User: The target is regulator of nucleoside diphosphate kinase, from Alphaproteobacteria: MSSKRPAITVTAADHAMLSRIAAGAANTMPELAAELSHELDRARILPEGRTSIDHARVGSEIVYRDESTKRETTITLVWPQDANIEKNRISVMTPIGVALIGMAAERSIDWTTRSGDVKRLTVLEVREPAEEEAAS

The starting design is a 93-residue minibinder: MEREFRELQRAYARLVDRYLDLIEKKLEGDERVTERAARNFKRAYDNFMRLARKYGPLFEGDRDKKKQYDEYLQYAGYWFADWEKVDRAARRR

Predicted structure:
């Protein structure tokens, strides 16, 4: 696992849901499920009622730069059922989603494409989910 | 029924691979490459669904296989709905 990243910080609700999703993917996406489970096992869980404000979470809008091409891309991390790749709404249960969950701006991470190439991504900006603003 | 379940699992794994490739190509921004990846996904989806429909009844008596089968169908459905949006946008071009 490429887990030299800091422990991710998540809400208790997100930790529970992400754990359920990782467990459900163990048979069909074993490497990815193992990677997500590893990050969740060492995650910092916020006290009940607290929300994460500085790190990418499900619902976050993330701007990142692909360091090989310098292309900047904006995505929104979503739960699997809400994916819409046409609008760059990308499921957390994907290689790039797992790589980005819990990331803060100005951090970089490596990830491996389907062709086997290793790419380096630098997070430029993390924006809080708009739809959760009223509920928190 | 072990052989049939493994065949379904291999088809599902291929479907996963094509979905992840579709995401990668979409984020890279090349329309033609993305359209090819979308076609590859649809082909894998059709094959997976054919096997899922054919073999599904065999798993009814096996709690673990039935649970996994239902999960495969659930995720395949999510990805197909996502593919439909990509396909619709491509047809509008």
């Amino acid at each position: 696992m490429s887990s030299k990243r800091p422990a991710i910080t998540v809400t208790a609700a997100d930790h529970a849901m992400l754990s359920r999703i990782a467990a459900g993917a163990a048979n069909t996406m074993p490497e990815l499920a193992a990677e997500l489970s590893h990050e969740l096992d060492r995650a910092r869980i916020l006290p009940e009622g607290r929300t994460s404000i500085d790190h990418a979470r499900v619902g976050s809008e993330i701007v990142y730069r692909d360091e090989s091409t310098k292309r900047e891309t904006t995505i929104t991390l979503v739960w699997p059922q809400d994916a819409n790749i046409e609008k760059n709404r990308i499921s957390v249960m994907t290689p790039i989603g797992v790589a980005l969950i819990g990331m803060a701006a100005e951090r970089s991470i490596d990830w491996t494409t389907r062709s086997g190439d290793v790419k380096r991504l630098t997070v430029l900006e993390v924006r809080e989910p708009a739809e959760e603003e009223a509920a928190s | 029924m072990e052989r049939e379940f493994r065949e379904l699992q291999r088809a599902y794994a291929r479907l996963v691979d094509r979905y992840l490739d579709l995401i990668e190509k979409k984020l890279e921004g090349d329309e033609r490459v993305t359209e090819r990846a979308a076609r590859n996904f649809k082909r894998a989806y059709d094959n997976f669904m054919r096997l899922a429909r054919k073999y599904g009844p065999l798993f009814e008596g096996d709690r673990d296989k039935k649970k996994q089968y239902d999960e495969y169908l659930q995720y395949a459905g999510y990805w197909f709905a996502d593919w439909e949006k990509v396909d619709r946008a491509a047809r509008r071009r």

Where does it sit?

Expert: Its first and third helices cover a site that includes the target's Thr28, Met29, Ile85, Ile90 and Pro95, along with charged residues such as Glu86 and Arg114. All structures and binding effects here come from computation rather than laboratory measurement.

User: Would Lys85Ser count as an affinity-maturing swap?

Expert: No, predicted affinity stays flat. The binder's Lys85, on helix 3, rests against the target's Asn84, while serine only grazes that residue and Glu86. The lysine's contact seems dispensable, and the start remains the working design.

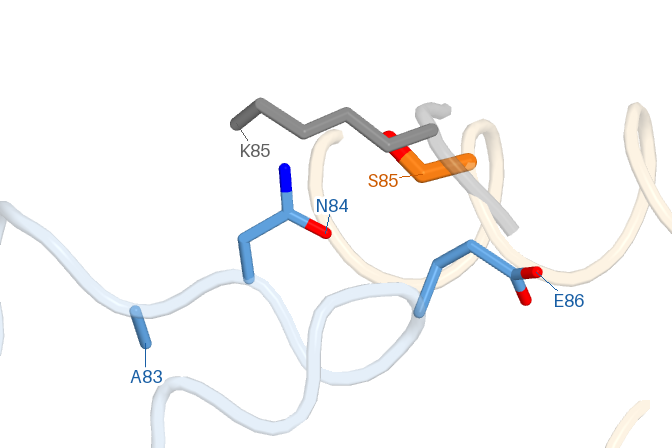
Lys85Ser beside target Ala83, Asn84 and Glu86, with the old side chain gray, the new one orange and target residues blue. These views use one predicted model apiece and draw its polar contacts as dashes; the text follows the consensus of the predictions, so the two can differ.

User: Is the Leu20Phe mutant a stronger or a weaker candidate?

Expert: Stronger, by prediction. On helix 1, leucine meets the target's Met29, Thr94, Pro95 and Arg114. Phenylalanine keeps these and also reaches target Leu32, so the larger ring probably fills this mostly nonpolar patch better. Target Met29 also trades its contact with binder Val16 for one with Tyr75. The swap joins the working design.

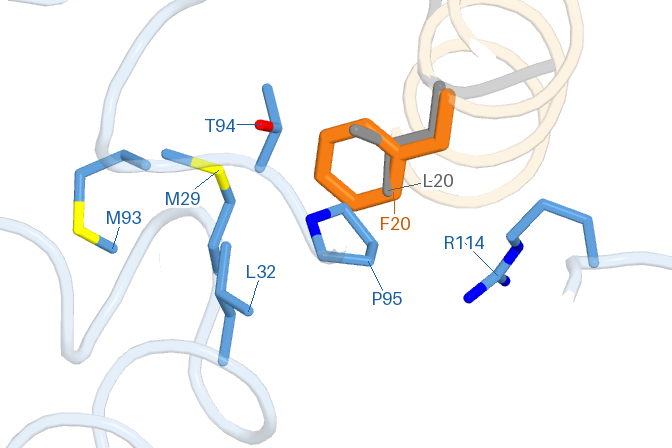
Leu20Phe among target Met29, Leu32, Thr94, Pro95 and Arg114.

User: Should Leu27Ala be avoided?

Expert: Yes, modelled binding drops. This helix 1 leucine nestles against the target's Ile75, Ile90 and Ile96, and alanine is too short to reach them. A backbone hydrogen bond to target Arg71 appears, but apparently cannot replace the hydrophobic packing. Leucine stays.

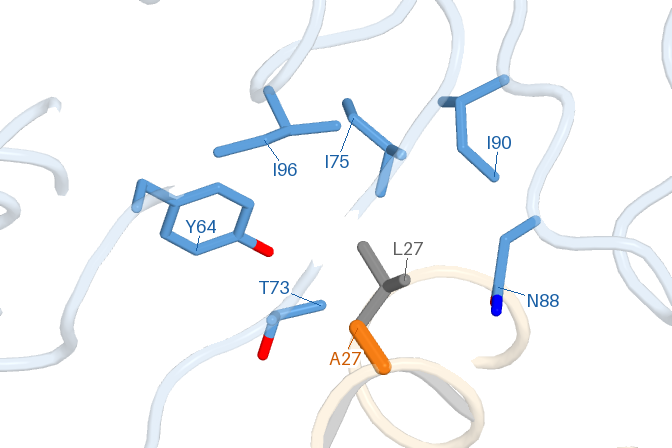
Leu27Ala facing target Ile75, Ile90 and Ile96.

User: With Ile23Pro, would the binder hold on more firmly?

Expert: No, far less firmly, the prediction says. Isoleucine lies against the target's Ile85, Ile90 and Thr94, but the mutant cannot be placed reliably on the target. Proline lacks the backbone amide hydrogen that a helix uses, so it likely disrupts helix 1. The swap is dropped.

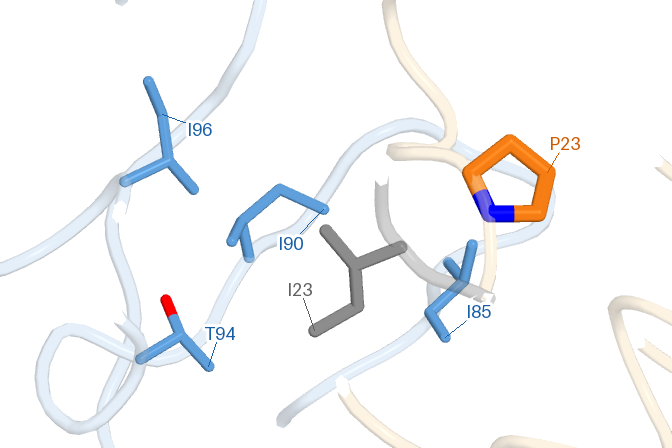
Ile23Pro laid onto the earlier design's pose, near target Ile85, Ile90, Thr94 and Ile96.

User: True or false: Phe20Gln would outperform the working design.

Expert: False, it is expected to underperform. Glutamine still touches the target's Pro95 and Arg114 but gives up Met29, Leu32 and Thr94. A polar amide seems a poor match for a patch where leucine served and phenylalanine did better. The ring is retained.

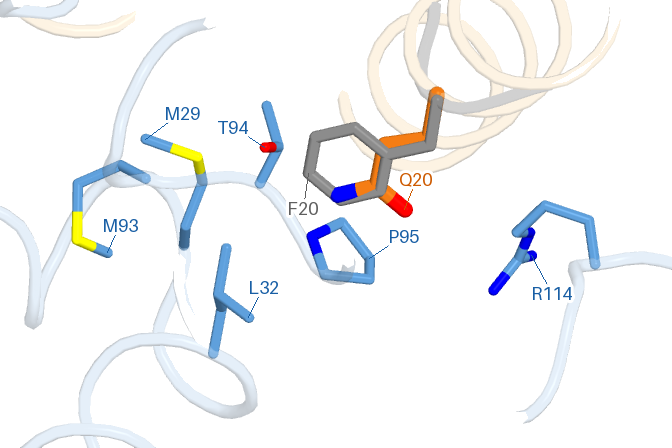
Phe20Gln among target Met29, Leu32, Thr94, Pro95 and Arg114.

User: Is Tyr12His a gain or a loss for binding?

Expert: A predicted gain. Histidine, on helix 1, stays against the target's Thr28, though it loses tyrosine's hydrogen bond to that backbone. Meanwhile binder Val16 and Trp79 meet target Met29, and binder Tyr75 reaches target Pro80. Perhaps the smaller ring lets those neighbours settle closer. It is carried forward.

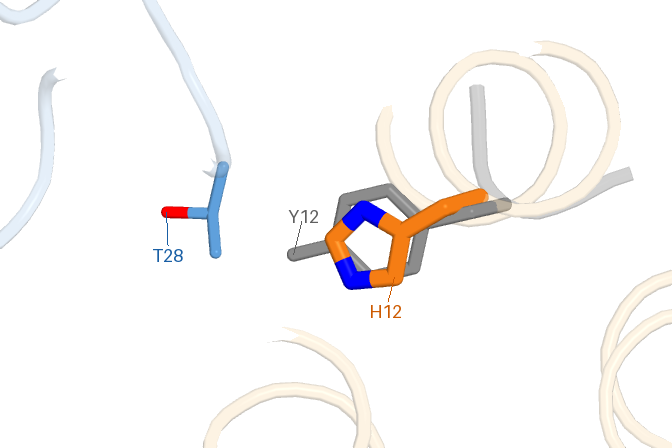
Tyr12His next to target Thr28.

User: Does Arg18Lys mature affinity?

Expert: No, computed affinity is about level. Neither side chain makes lasting contact with the target from this helix 1 position, and both are positively charged. Arginine stays.

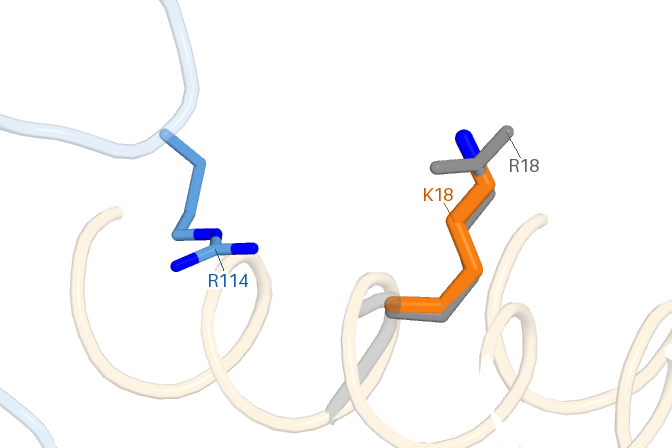
Arg18Lys shown with target Arg114.

User: Would Tyr75Trp make a stronger or a weaker candidate?

Expert: Neither, it is modelled as equivalent. This helix 3 tyrosine covers the target's Thr28, Met29 and Pro80. Tryptophan keeps them, adds target Ala25 and Met93, and hydrogen-bonds to the backbone of target Gly24. The contacts do not explain why that brings no benefit, and tyrosine remains.

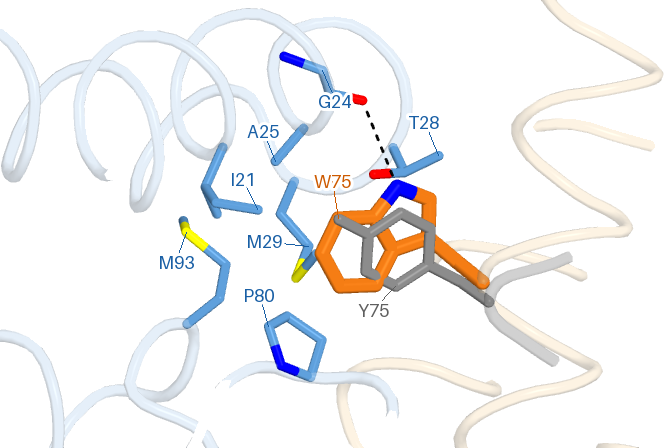
Tyr75Trp amid target Gly24, Ala25, Thr28, Met29, Pro80 and Met93.

User: Is Asp17Gln a swap to avoid?

Expert: Not necessarily, it is predicted to be neutral. The helix 1 aspartate forms a salt bridge with the target's Arg114, whereas glutamine simply leans on it. The charge pair appears to be optional, though the working design keeps it.

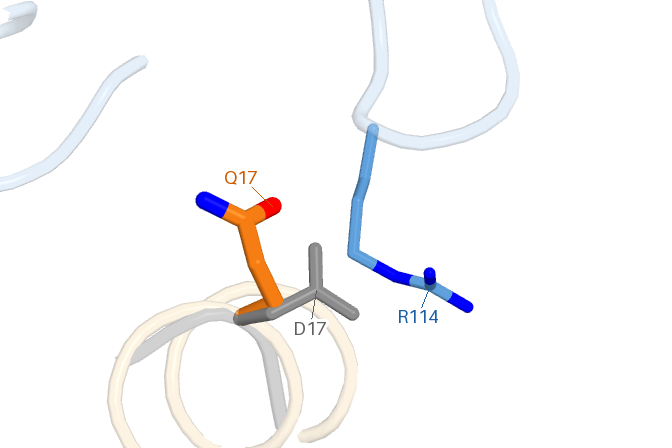
Asp17Gln opposite target Arg114.

User: Would Tyr72His give a firmer hold?

Expert: No, the expected hold is much as before. On helix 3, histidine preserves the hydrogen bond to target Asn27 and the contact with Thr28. Packing against Asn27 goes, as does binder Phe20's contact with target Met29, at no evident cost. The swap is left out.

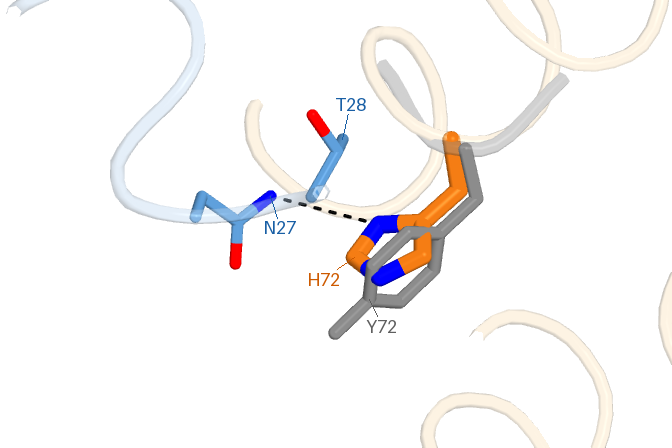
Tyr72His beside target Asn27 and Thr28.

User: True or false: the Asp17Tyr mutant would beat the working design.

Expert: False, the two tie in the predictions. Tyrosine exchanges the salt bridge for packing against target Arg114 and a hydrogen bond to its backbone. Binder Glu24 takes up a salt bridge with that arginine, which may balance the trade. Aspartate stays.

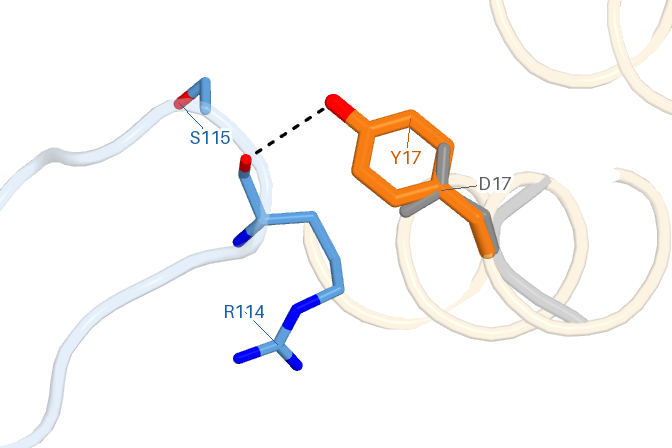
Asp17Tyr near target Arg114 and Ser115.

User: Does Tyr78Lys come out as a gain or a loss?

Expert: A wash, as modelled. The helix 3 tyrosine lies on the target's Pro80 and Gln81, while lysine finds no stable partner. Binder Tyr75 also leaves Pro80 but gains a hydrogen bond to the backbone of target Gly24, a possible compensation. The working design is unchanged.

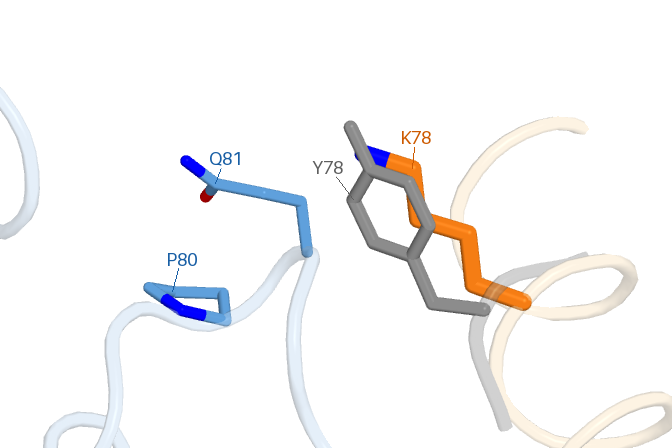
Tyr78Lys by target Pro80 and Gln81.

User: Is Val86Tyr an affinity-maturing swap?

Expert: Yes, it matures predicted affinity. Both side chains touch the target's Ile85 from helix 3, and the broad ring may cover it better. Binder Lys26 and Lys85 also gain hydrogen bonds to the target backbone at Ile85 and Ala83, respectively, although binder Ile23 slips off Ile85. Tyrosine enters the working design.

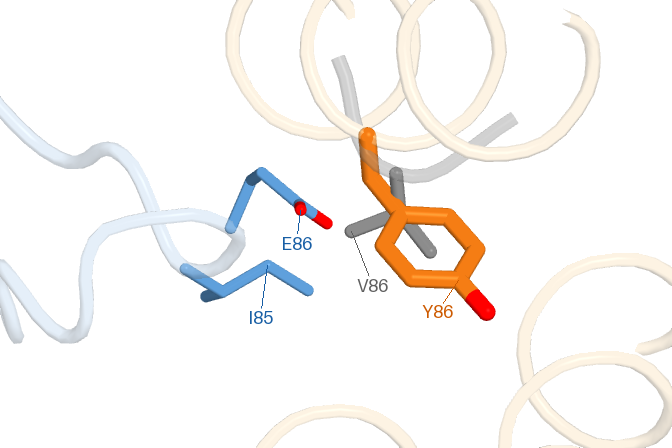
Val86Tyr alongside target Ile85 and Glu86.

User: Is the Gln68Asn mutant stronger or weaker?

Expert: Neither, by prediction. On helix 3, both amides sit against the target's Asn27, and a backbone hydrogen bond to it persists, so the shorter side chain seems to change little. Glutamine remains.

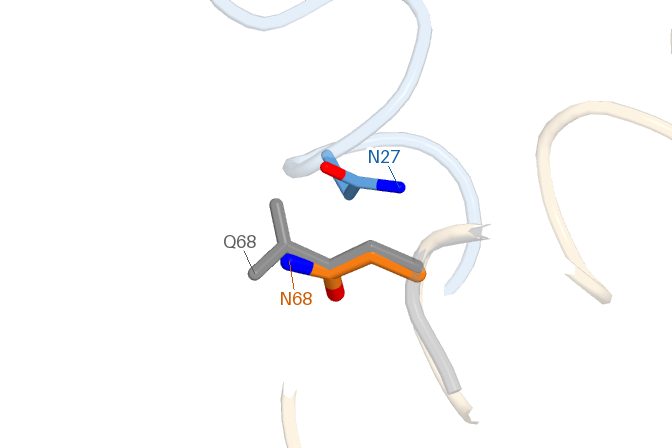
Gln68Asn next to target Asn27.

User: Should Tyr78Asp be avoided?

Expert: Yes, computed binding falls. Aspartate abandons the target's Pro80 and Gln81, binder Tyr75 leaves Pro80, and binder Tyr86 comes off target Ile85. Lysine lost the same direct contacts harmlessly in an earlier working design, so the missing ring is unlikely to be the whole cause. Aspartate's negative charge or poor helix-forming tendency may matter. Tyrosine stays.

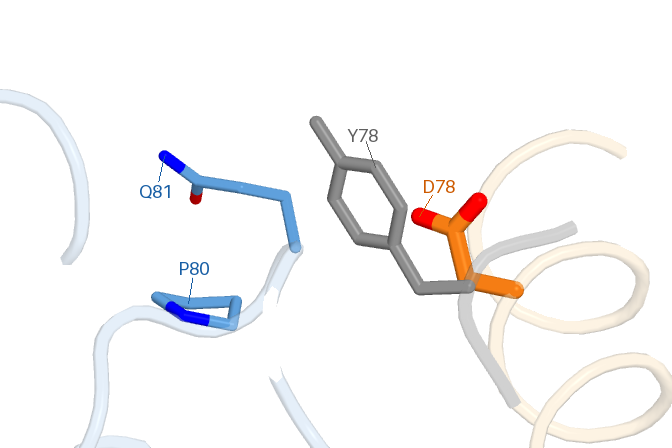
Tyr78Asp by target Pro80 and Gln81.

User: Would the binder grip more firmly with Ile23Phe?

Expert: No, less firmly in the model. Isoleucine now touches the target's Ile90 and Thr94. Phenylalanine keeps Ile90 but trades Thr94 for target Asn84 and Ile85, and the backbone hydrogen bonds that arrived with Val86Tyr disappear. The ring probably crowds this spot, so isoleucine is kept.

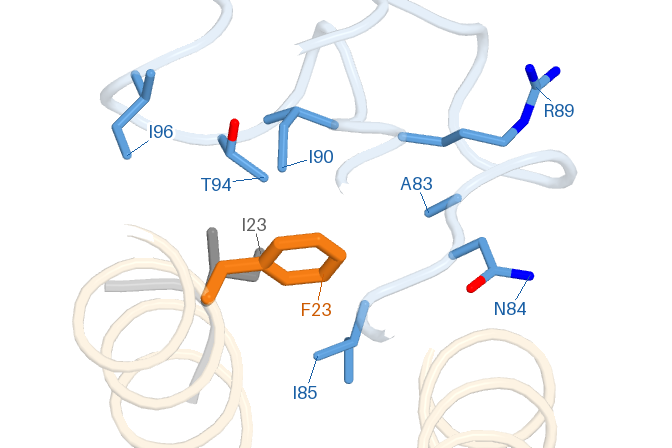
Ile23Phe among target Asn84, Ile85, Ile90 and Thr94.

User: True or false: Tyr75Leu would outperform the working design.

Expert: False, it is predicted to underperform. Leucine holds the target's Thr28 and Met29 but misses Pro80, which binder Tyr78 also lets go. Since tryptophan was tolerated, spanning this surface seems to take an aromatic ring. The swap is set aside.

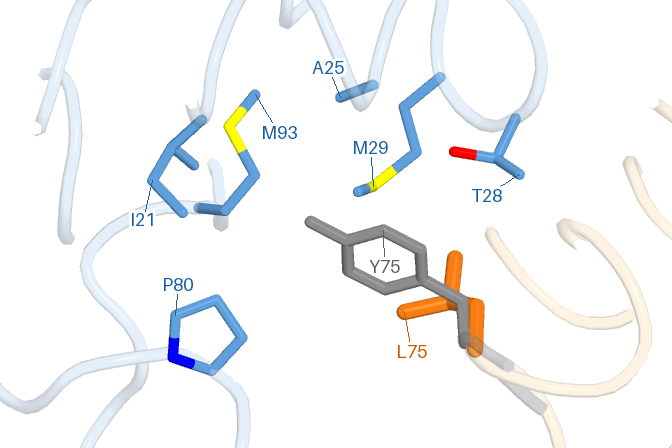
Tyr75Leu facing target Thr28, Met29 and Pro80.

User: Is Lys26Tyr a gain or a loss?

Expert: Seemingly neither, going by the prediction. From helix 1, tyrosine reproduces lysine's packing against target Ile85 and its hydrogen bonds to that backbone and to target Asn88, while dropping the contact with Glu86. The shared interactions may explain the tie, and lysine stays.

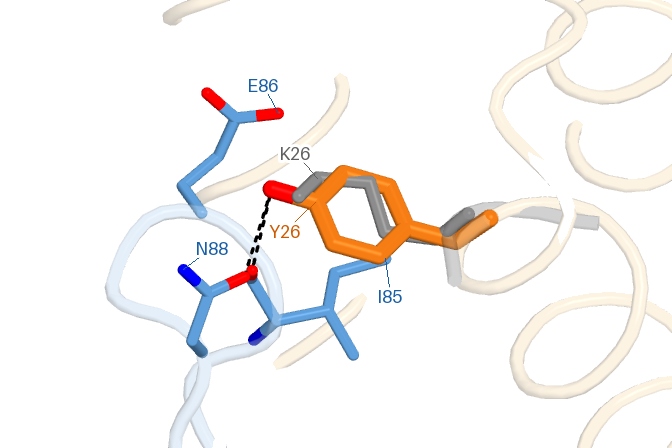
Lys26Tyr beside target Ile85, Glu86 and Asn88.

User: Which design is best overall?

Expert: The one carrying Tyr12His + Leu20Phe + Val86Tyr, which is predicted to bind far better than the start, with a confidently modelled interface. Its sequence is: MEREFRELQRAHARLVDRYFDLIEKKLEGDERVTERAARNFKRAYDNFMRLARKYGPLFEGDRDKKKQYDEYLQYAGYWFADWEKYDRAARRR

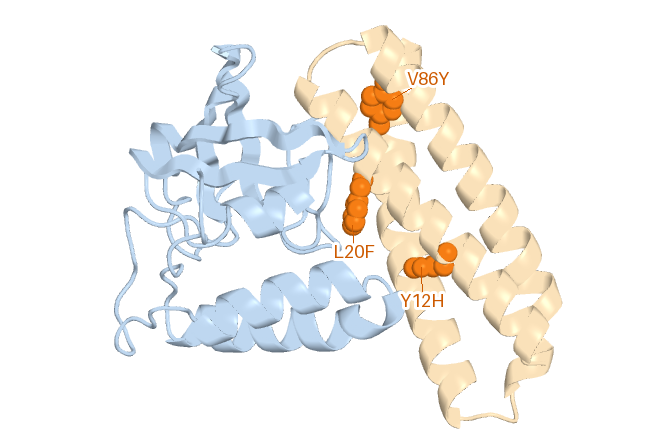
The whole final complex, with the target pale blue, the binder pale orange and the side chains from Tyr12His + Leu20Phe + Val86Tyr as orange spheres.

User: What does this target want from a binder?

Expert: The predictions favor a well-fitted hydrophobic face on helix 1: phenylalanine at binder position 20 for the patch around target Met29, Leu32 and Pro95, isoleucine at 23 against target Ile90 and Thr94, and leucine at 27 against target Ile96. At position 12, beside target Thr28, they prefer histidine to tyrosine. On helix 3 they favor an aromatic ring at 75, reaching from target Thr28 to Pro80, and tyrosine at 86 over target Ile85.

Binder positions 17, 18, 26, 68, 72 and 85 tolerate the swaps tried, without a predicted gain. The predictions argue against proline or phenylalanine at 23, glutamine at 20, alanine at 27, leucine at 75 and aspartate at 78, with proline inside helix 1 the most costly.